# Fitting a nanobody to an archaeal HigB family toxin

This site on an archaeal HigB family toxin, from a type II toxin-antitoxin system, posed a mixed chemical problem. A binder had to cover aromatic side chains, accommodate the charges beside them, and satisfy the backbone of an exposed strand. All structures and changes in binding described here came from computation, not experiment.

Target sequence: MEYSLEFDEGWDHYFKKLDKSMKGRVWKKILQLKGNIPSRHLKKGLDFYVSEIGQYRLCYKIDGKKMAKTIYFVGTHKEYEKWLGI

Starting nanobody: QVQLVESGGGLVQAGGSLRLSCAASGATSSLEAVTWFRQAPGKEREFVAAVALEIGGTTYLPSVKGRFTISRDNAKNTVYLQMSSLKPEDTAVYYCGGSREPLFRLREYIDYWGQGTQVTVSS

The two are predicted to dock like this:
Amino acid sequence: MEYSLEFDEGWDHYFKKLDKSMKGRVWKKILQLKGNIPSRHLKKGLDFYVSEIGQYRLCYKIDGKKMAKTIYFVGTHKEYEKWLGI
Amino acid sequence: QVQLVESGGGLVQAGGSLRLSCAASGATSSLEAVTWFRQAPGKEREFVAAVALEIGGTTYLPSVKGRFTISRDNAKNTVYLQMSSLKPEDTAVYYCGGSREPLFRLREYIDYWGQGTQVTVSS
Repeated sequence: MEYSLEFDEGWDHYFKKLDKSMKGRVWKKILQLKGNIPSRHLKKGLDFYVSEIGQYRLCYKIDGKKMAKTIYFVGTHKEYEKWLGI
Repeated sequence: QVQLVESGGGLVQAGGSLRLSCAASGATSSLEAVTWFRQAPGKEREFVAAVALEIGGTTYLPSVKGRFTISRDNAKNTVYLQMSSLKPEDTAVYYCGGSREPLFRLREYIDYWGQGTQVTVSS
């Protein structure tokens, strides 16, 4: 059983900043998210899961009832901290 | 190198339904995403919905989410926009756009445009 994927309205803003090589790596990670893979949940403060791609962080939410994952953000570790407000 | 042709527009009463089609031809293997935009008279073209062709991932304008459904038939190189619960504010020319990257909402990343199809929703 696969998850459907959705993209947050802000997604293009973050993805467009990546160079071609990193766009490919990020896209491969997103394709893997259709499966039931181990996912690291962020602790209190924000209800997001995160995957690491080298120095980059990919953030998403999981709705198990709808079998859907919504992808919100990708960026460097520094951009990720700014995005989280920390 | 890619041609996009919209069809399925028309006149419909509020609360009604319509299905738009975006048929792609030419070098279609280069397309990564198809996006629907719409433009009402006197307004700028606005994003409506998009689908990433390889993985089927979608995104929607919040005001249409739950009412519109984008889907794809890769064997026919066609993307559909099923519109339900239509409102007069949905009246616009609807355009499909194709991009060679999975970038959905930003007009500057749309590489190919169709000529548009008129949707008119009467009250």

Numbering ran sequentially along each chain, with no antibody scheme. Initially, the binder's CDR2 met the target's strand, where binder Thr58 made backbone hydrogen bonds with target Leu5 and Phe7. CDR3 lay against the target's helical residues Trp11, Asp12, Phe15, Lys16, Lys23 and Trp27. Each mutant was made from, and compared with, the best design so far, called the working design.

1. The first mutant combined p.Leu103Phe and p.Phe104Asn in CDR3. Binder Leu103 had rested against target Asp12, Phe15 and Lys16, while Phe104 touched target Phe7 and Trp11 and made a backbone hydrogen bond to Asp12. Predicted affinity fell sharply. No reliable complex emerged, so the cause was uncertain, although a small amide would be a poor replacement for a ring among aromatic neighbours.

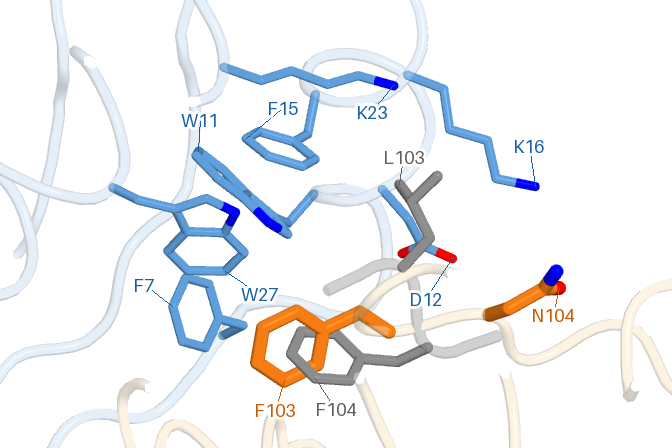
The substitutions p.Leu103Phe and p.Phe104Asn near target Phe7, Trp11 and Phe15, with old side chains gray, new ones orange and target residues blue. Here and below, any dashes link polar atoms that lie close in one sampled model; only those that persist from model to model count as bonds in the text.

2. The substitution p.Pro102Val changed a CDR3 residue lying against target Phe15 and Trp27. It scored below the working design. Valine kept only Trp27, and binder Leu106 lost its hold on target Asp12, which binder Tyr109 now touched. The short, branched side chain may have fitted poorly and shifted the loop.

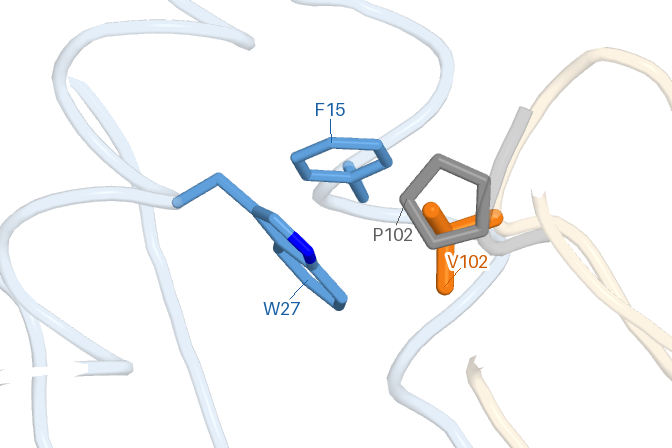
The substitution p.Pro102Val beside target Phe15 and Trp27.

3. Next, p.Thr59Trp in CDR2 accompanied p.Arg105Asn in CDR3. Thr59 had touched target Phe7 and hydrogen-bonded to its backbone; Arg105 had touched target Glu9 and made a backbone hydrogen bond to Asp12. The pair was predicted to impair binding severely, and the binder could not be placed confidently. Crowding at the strand or losing a positive charge near acidic residues could have contributed.

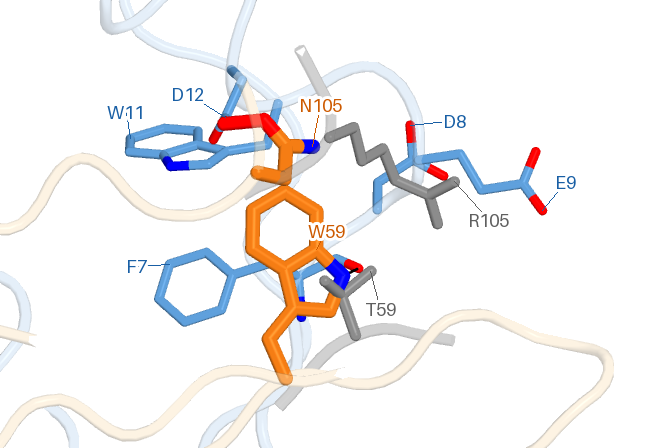
The substitutions p.Thr59Trp and p.Arg105Asn with target Phe7, Glu9 and Asp12.

4. Alone, p.Phe104Ile replaced the binder ring that met target Phe7 and Trp11. This mutant came out far behind in the prediction. Isoleucine retained Phe7 and the backbone bond to target Asp12 but lost Trp11, suggesting that hydrophobicity without suitable reach and shape was insufficient.

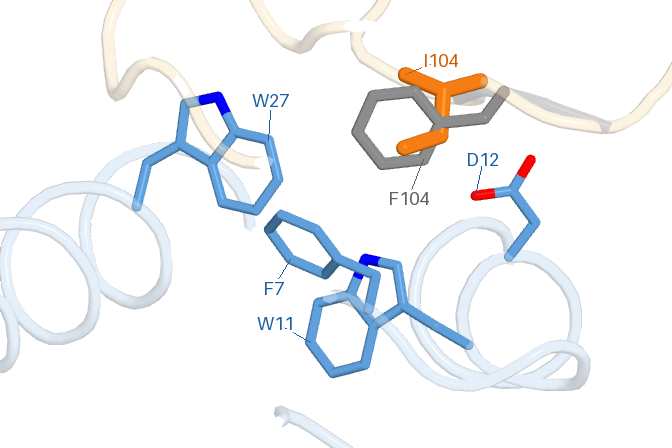
The substitution p.Phe104Ile beside target Phe7, Trp11 and Asp12.

5. The substitution p.Phe104Trp enlarged that same ring, while p.Arg107Glu reversed a CDR3 charge that had no lasting target contact. Predicted affinity fell steeply. There was no dependable structure to inspect, but the indole may have been too bulky for the space beside target Phe7 and Trp11.

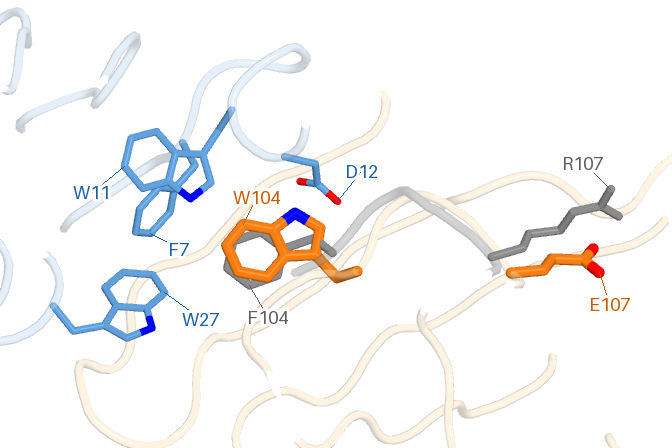
The substitutions p.Phe104Trp and p.Arg107Glu, with target Phe7 and Trp11.

6. Here p.Leu103Phe, facing target Asp12, Phe15 and Lys16, was paired with p.Phe104Tyr, facing target Phe7 and Trp11. The mutant scored far below the working design, still the starting nanobody, and its binding geometry was unresolved. Burying tyrosine's hydroxyl without a partner was one possible cost, though neither substitution was isolated.

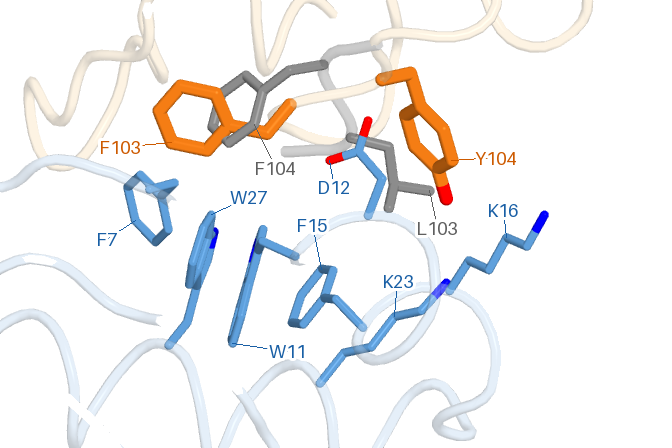
The substitutions p.Leu103Phe and p.Phe104Tyr near target Phe7, Trp11 and Phe15.

7. This mutant joined p.Leu103Phe to p.Leu106Asn. Leu103 had contacted target Asp12, Phe15 and Lys16; Leu106, also in CDR3, had met Asp12 through packing and a backbone hydrogen bond. Predicted affinity rose, and both substitutions entered the working design. Phe103 kept leucine's partners, while Asn106 kept only the hydrogen bond. Binder Pro102 gained a backbone hydrogen bond to target Trp11, and Tyr109 reached Asp12. A ring might have suited Phe15 better, or an amide the acidic surroundings. Tolerance of Phe103 here also pointed to position 104 as the likelier problem in mutants 1 and 6.

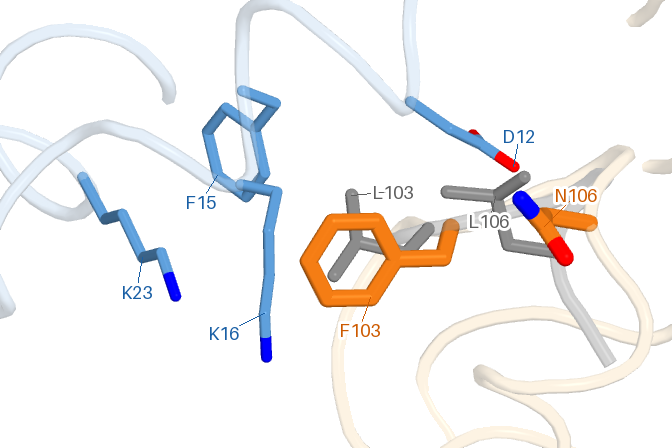
The substitutions p.Leu103Phe and p.Leu106Asn with target Asp12, Phe15 and Lys16.

8. On its own, p.Arg107Glu altered a binder residue with no persistent target partner. It was predicted to improve binding and was carried forward. Glutamate found no partner either, so contacts did not explain the gain. The result did suggest that tryptophan had caused the loss in mutant 5.

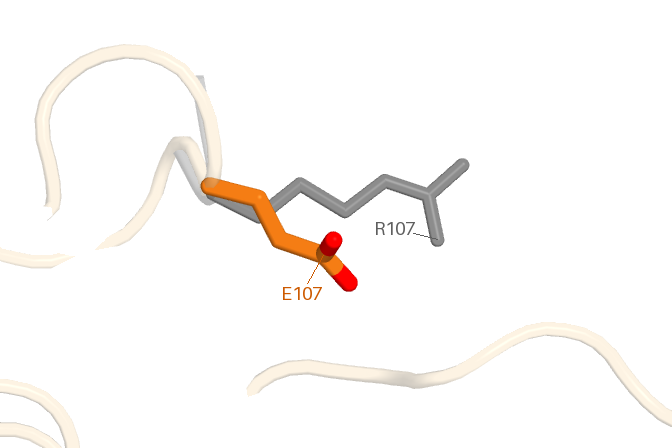
The substitution p.Arg107Glu, with no target residue near enough to draw.

9. Together, p.Phe103Leu and p.Phe104Leu removed the binder rings facing target Phe15 and target Phe7 and Trp11, respectively. The mutant came out behind in the prediction. Leu103 lost Phe15, Leu104 lost Trp11, and the backbone bonds from binder Pro102 and Asn106 disappeared. A new salt bridge between binder Arg105 and target Glu9 apparently could not offset the looser fit.

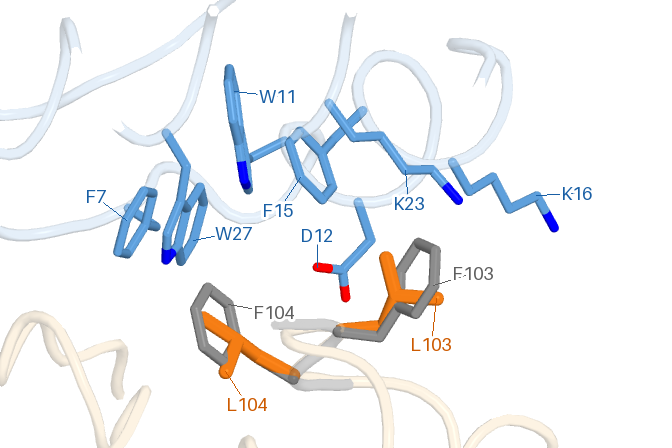
The substitutions p.Phe103Leu and p.Phe104Leu near target Phe7, Trp11 and Phe15.

10. The substitution p.Glu32Phe changed a CDR1 residue that only grazed target Trp27, and p.Tyr109Gln replaced a CDR3 ring lying against target Asp12 and Lys16. Predicted affinity fell a long way. Phe32 settled against Trp27, but Gln109 held no stable contact. Lost packing at 109 plausibly mattered, although a penalty at 32 could not be excluded.

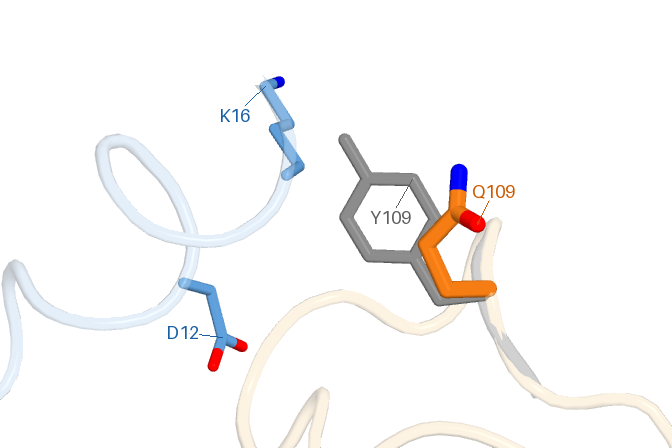
The substitution p.Tyr109Gln beside target Asp12 and Lys16.

11. In CDR3, p.Glu101Gln neutralized the salt-bridge partner of target Lys23, while p.Phe103Arg replaced the ring against target Asp12, Phe15 and Lys16. This pair scored far below the working design and gave no trustworthy complex. Both changes made the loop more positive near target lysines, so repulsion was a reasonable suspect, alongside lost aromatic packing.

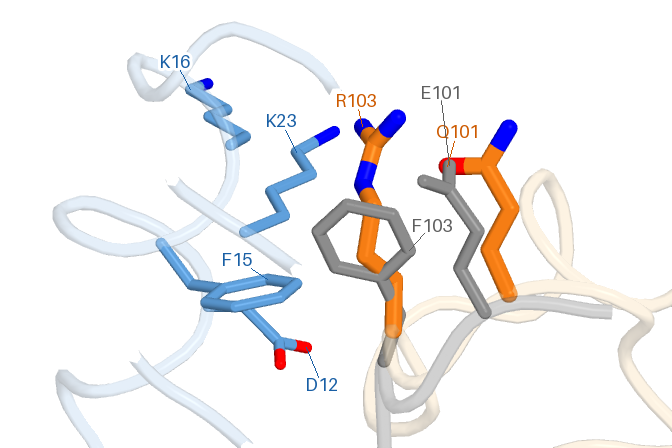
The substitutions p.Glu101Gln and p.Phe103Arg with target Phe15, Lys16 and Lys23.

12. With p.Ala52Trp, a small CDR2 residue touching target Trp27 became large; with p.Phe103Glu, the ring beside target Asp12, Phe15 and Lys16 became an acid. The combination was predicted to impair binding greatly, and the binder's placement was uncertain. Tryptophan might have clashed, or glutamate might have repelled Asp12 while leaving Phe15 poorly covered.

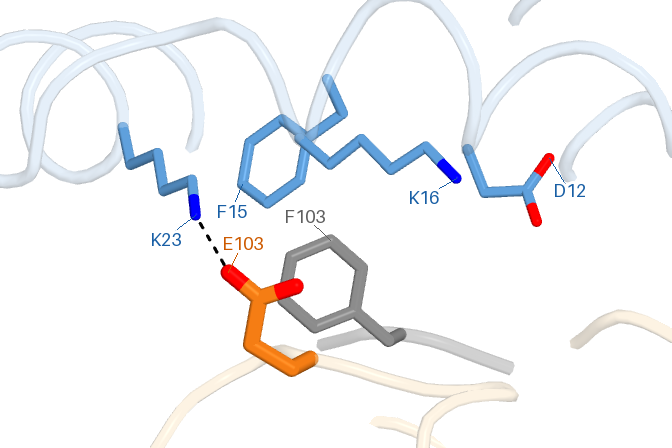
The substitution p.Phe103Glu beside target Asp12, Phe15 and Lys16.

13. The single substitution p.Phe104Leu revisited the ring contacting target Phe7 and Trp11. Predicted affinity fell. Leucine preserved both contacts and the backbone bond to target Asp12, so no missing partner explained the decline. A flat ring probably fitted these aromatic neighbours more closely than a branched chain did.

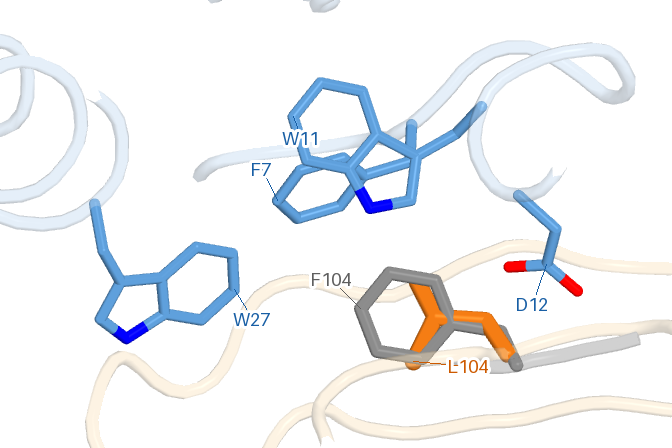
The substitution p.Phe104Leu near target Phe7, Trp11 and Asp12.

14. The next mutant carried p.Pro102Leu and p.Tyr109Phe. Pro102 had touched target Phe15 and Trp27, with a backbone bond to Trp11; Tyr109 had touched target Asp12 and Lys16. It came out ahead in the prediction and became the working design. Leu102 kept proline's contacts, while Phe109 kept only Lys16. Target Trp27 gained a hydrogen bond from binder Glu32, exchanged its hydrogen bond with Glu54 for packing, and lost contact with Ala52. Binder Ile55 gained target Ile30 and lost Phe7. Leucine's greater reach may have let it span Phe15 and Trp27 where valine had not, but either substitution could have supplied the gain.

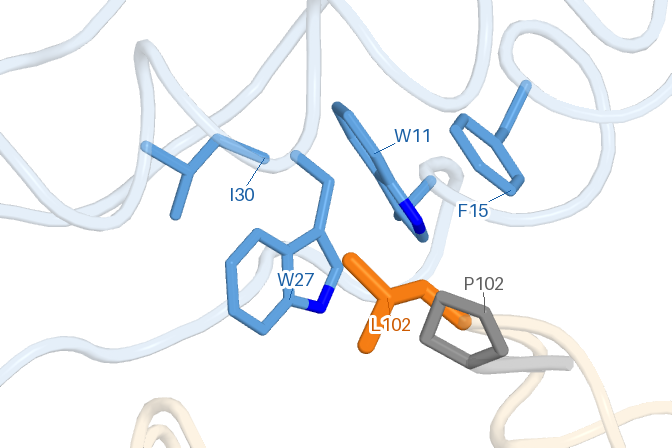
The substitution p.Pro102Leu among target Trp11, Phe15, Trp27 and Ile30.

15. The substitution p.Thr59Asn changed the residue bonded to the backbone of target Phe7, and p.Leu102Pro restored proline against target Phe15 and Trp27. The mutant scored far below the working design. Asn59 retained threonine's contacts, but Pro102 lacked the backbone bond to target Trp11. The recently gained contacts of binder Glu32, Glu54 and Ile55 vanished, while Ala52 regained Trp27 and Ile55 touched target Leu31. This reversal suggested that Leu102 supported the newer arrangement, without clearing Asn59 of a share in the loss.

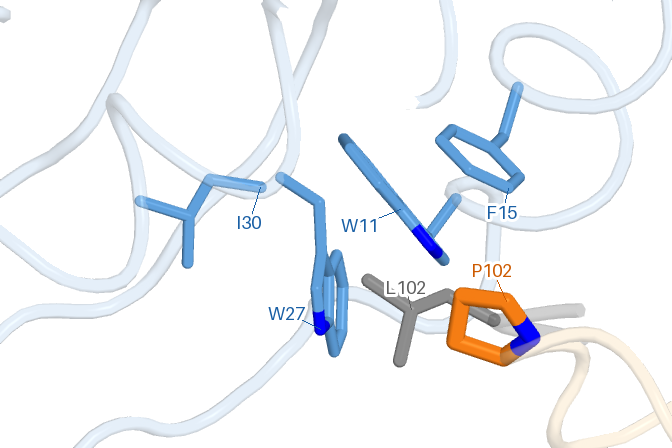
The substitution p.Leu102Pro among target Trp11, Phe15, Trp27 and Ile30.

16. In CDR2, p.Glu54Met replaced an acid resting against target Trp27. Predicted affinity was essentially unchanged, and glutamate was retained. Methionine touched the same ring, suggesting that this contact depended more on the side chain's nonpolar portion than on its charge.

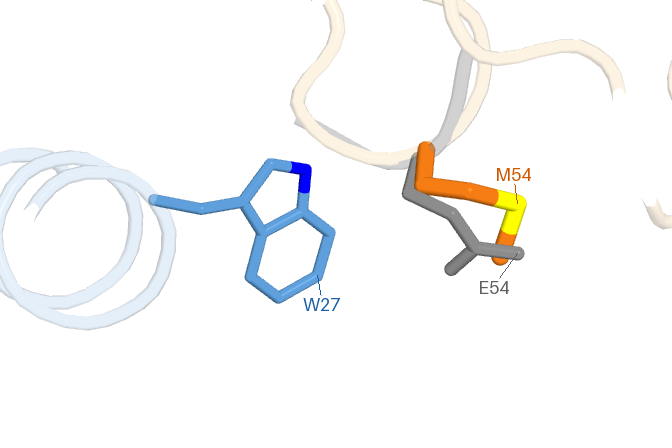
The substitution p.Glu54Met beside target Trp27.

The best design overall was mutant 14, carrying p.Pro102Leu, p.Leu103Phe, p.Leu106Asn, p.Arg107Glu and p.Tyr109Phe. Its predicted affinity stood far above that of the starting nanobody, and its interface was modelled with confidence.

Final sequence: QVQLVESGGGLVQAGGSLRLSCAASGATSSLEAVTWFRQAPGKEREFVAAVALEIGGTTYLPSVKGRFTISRDNAKNTVYLQMSSLKPEDTAVYYCGGSRELFFRNEEFIDYWGQGTQVTVSS

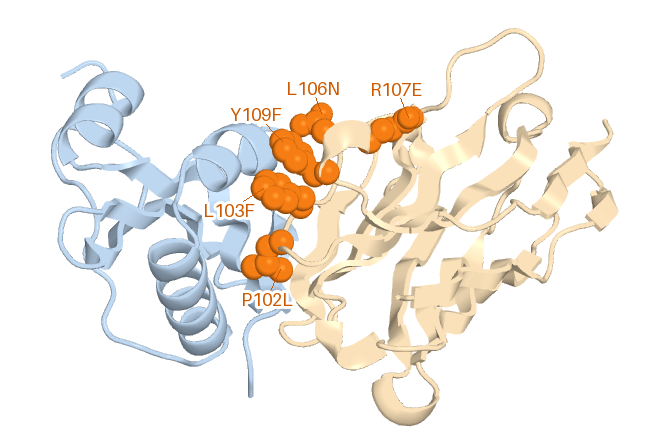
The final complex, with the target pale blue, the binder pale orange and side chains differing from the start as orange spheres.

The predictions favored a hydrophobic CDR3 centre against the target's aromatic residues. Binder Phe104, against target Phe7 and Trp11, was the clearest preference, since every mutant replacing it fell behind. Leu102 spanning target Phe15 and Trp27, Phe103 over Phe15, and a ring at 109 beside Lys16 were also favored, though only as parts of paired substitutions. Position 106 accepted a polar amide, and 107 did better as glutamate than as arginine, for reasons the contacts left open.

Around that centre, the favored design kept binder Thr58 and Thr59 along the target's strand, backbone bonds from positions 104 to 106 to target Asp12, and salt bridges from binder Glu101 to target Lys23 and binder Lys65 to target Glu6. The predictions argued against aliphatic replacements at 104 and valine at 102. More tentatively, because the substitutions came in pairs, they discouraged polar or larger residues at 104, charge at 103, tryptophan at 52 or 59, and loss of the ring at 109.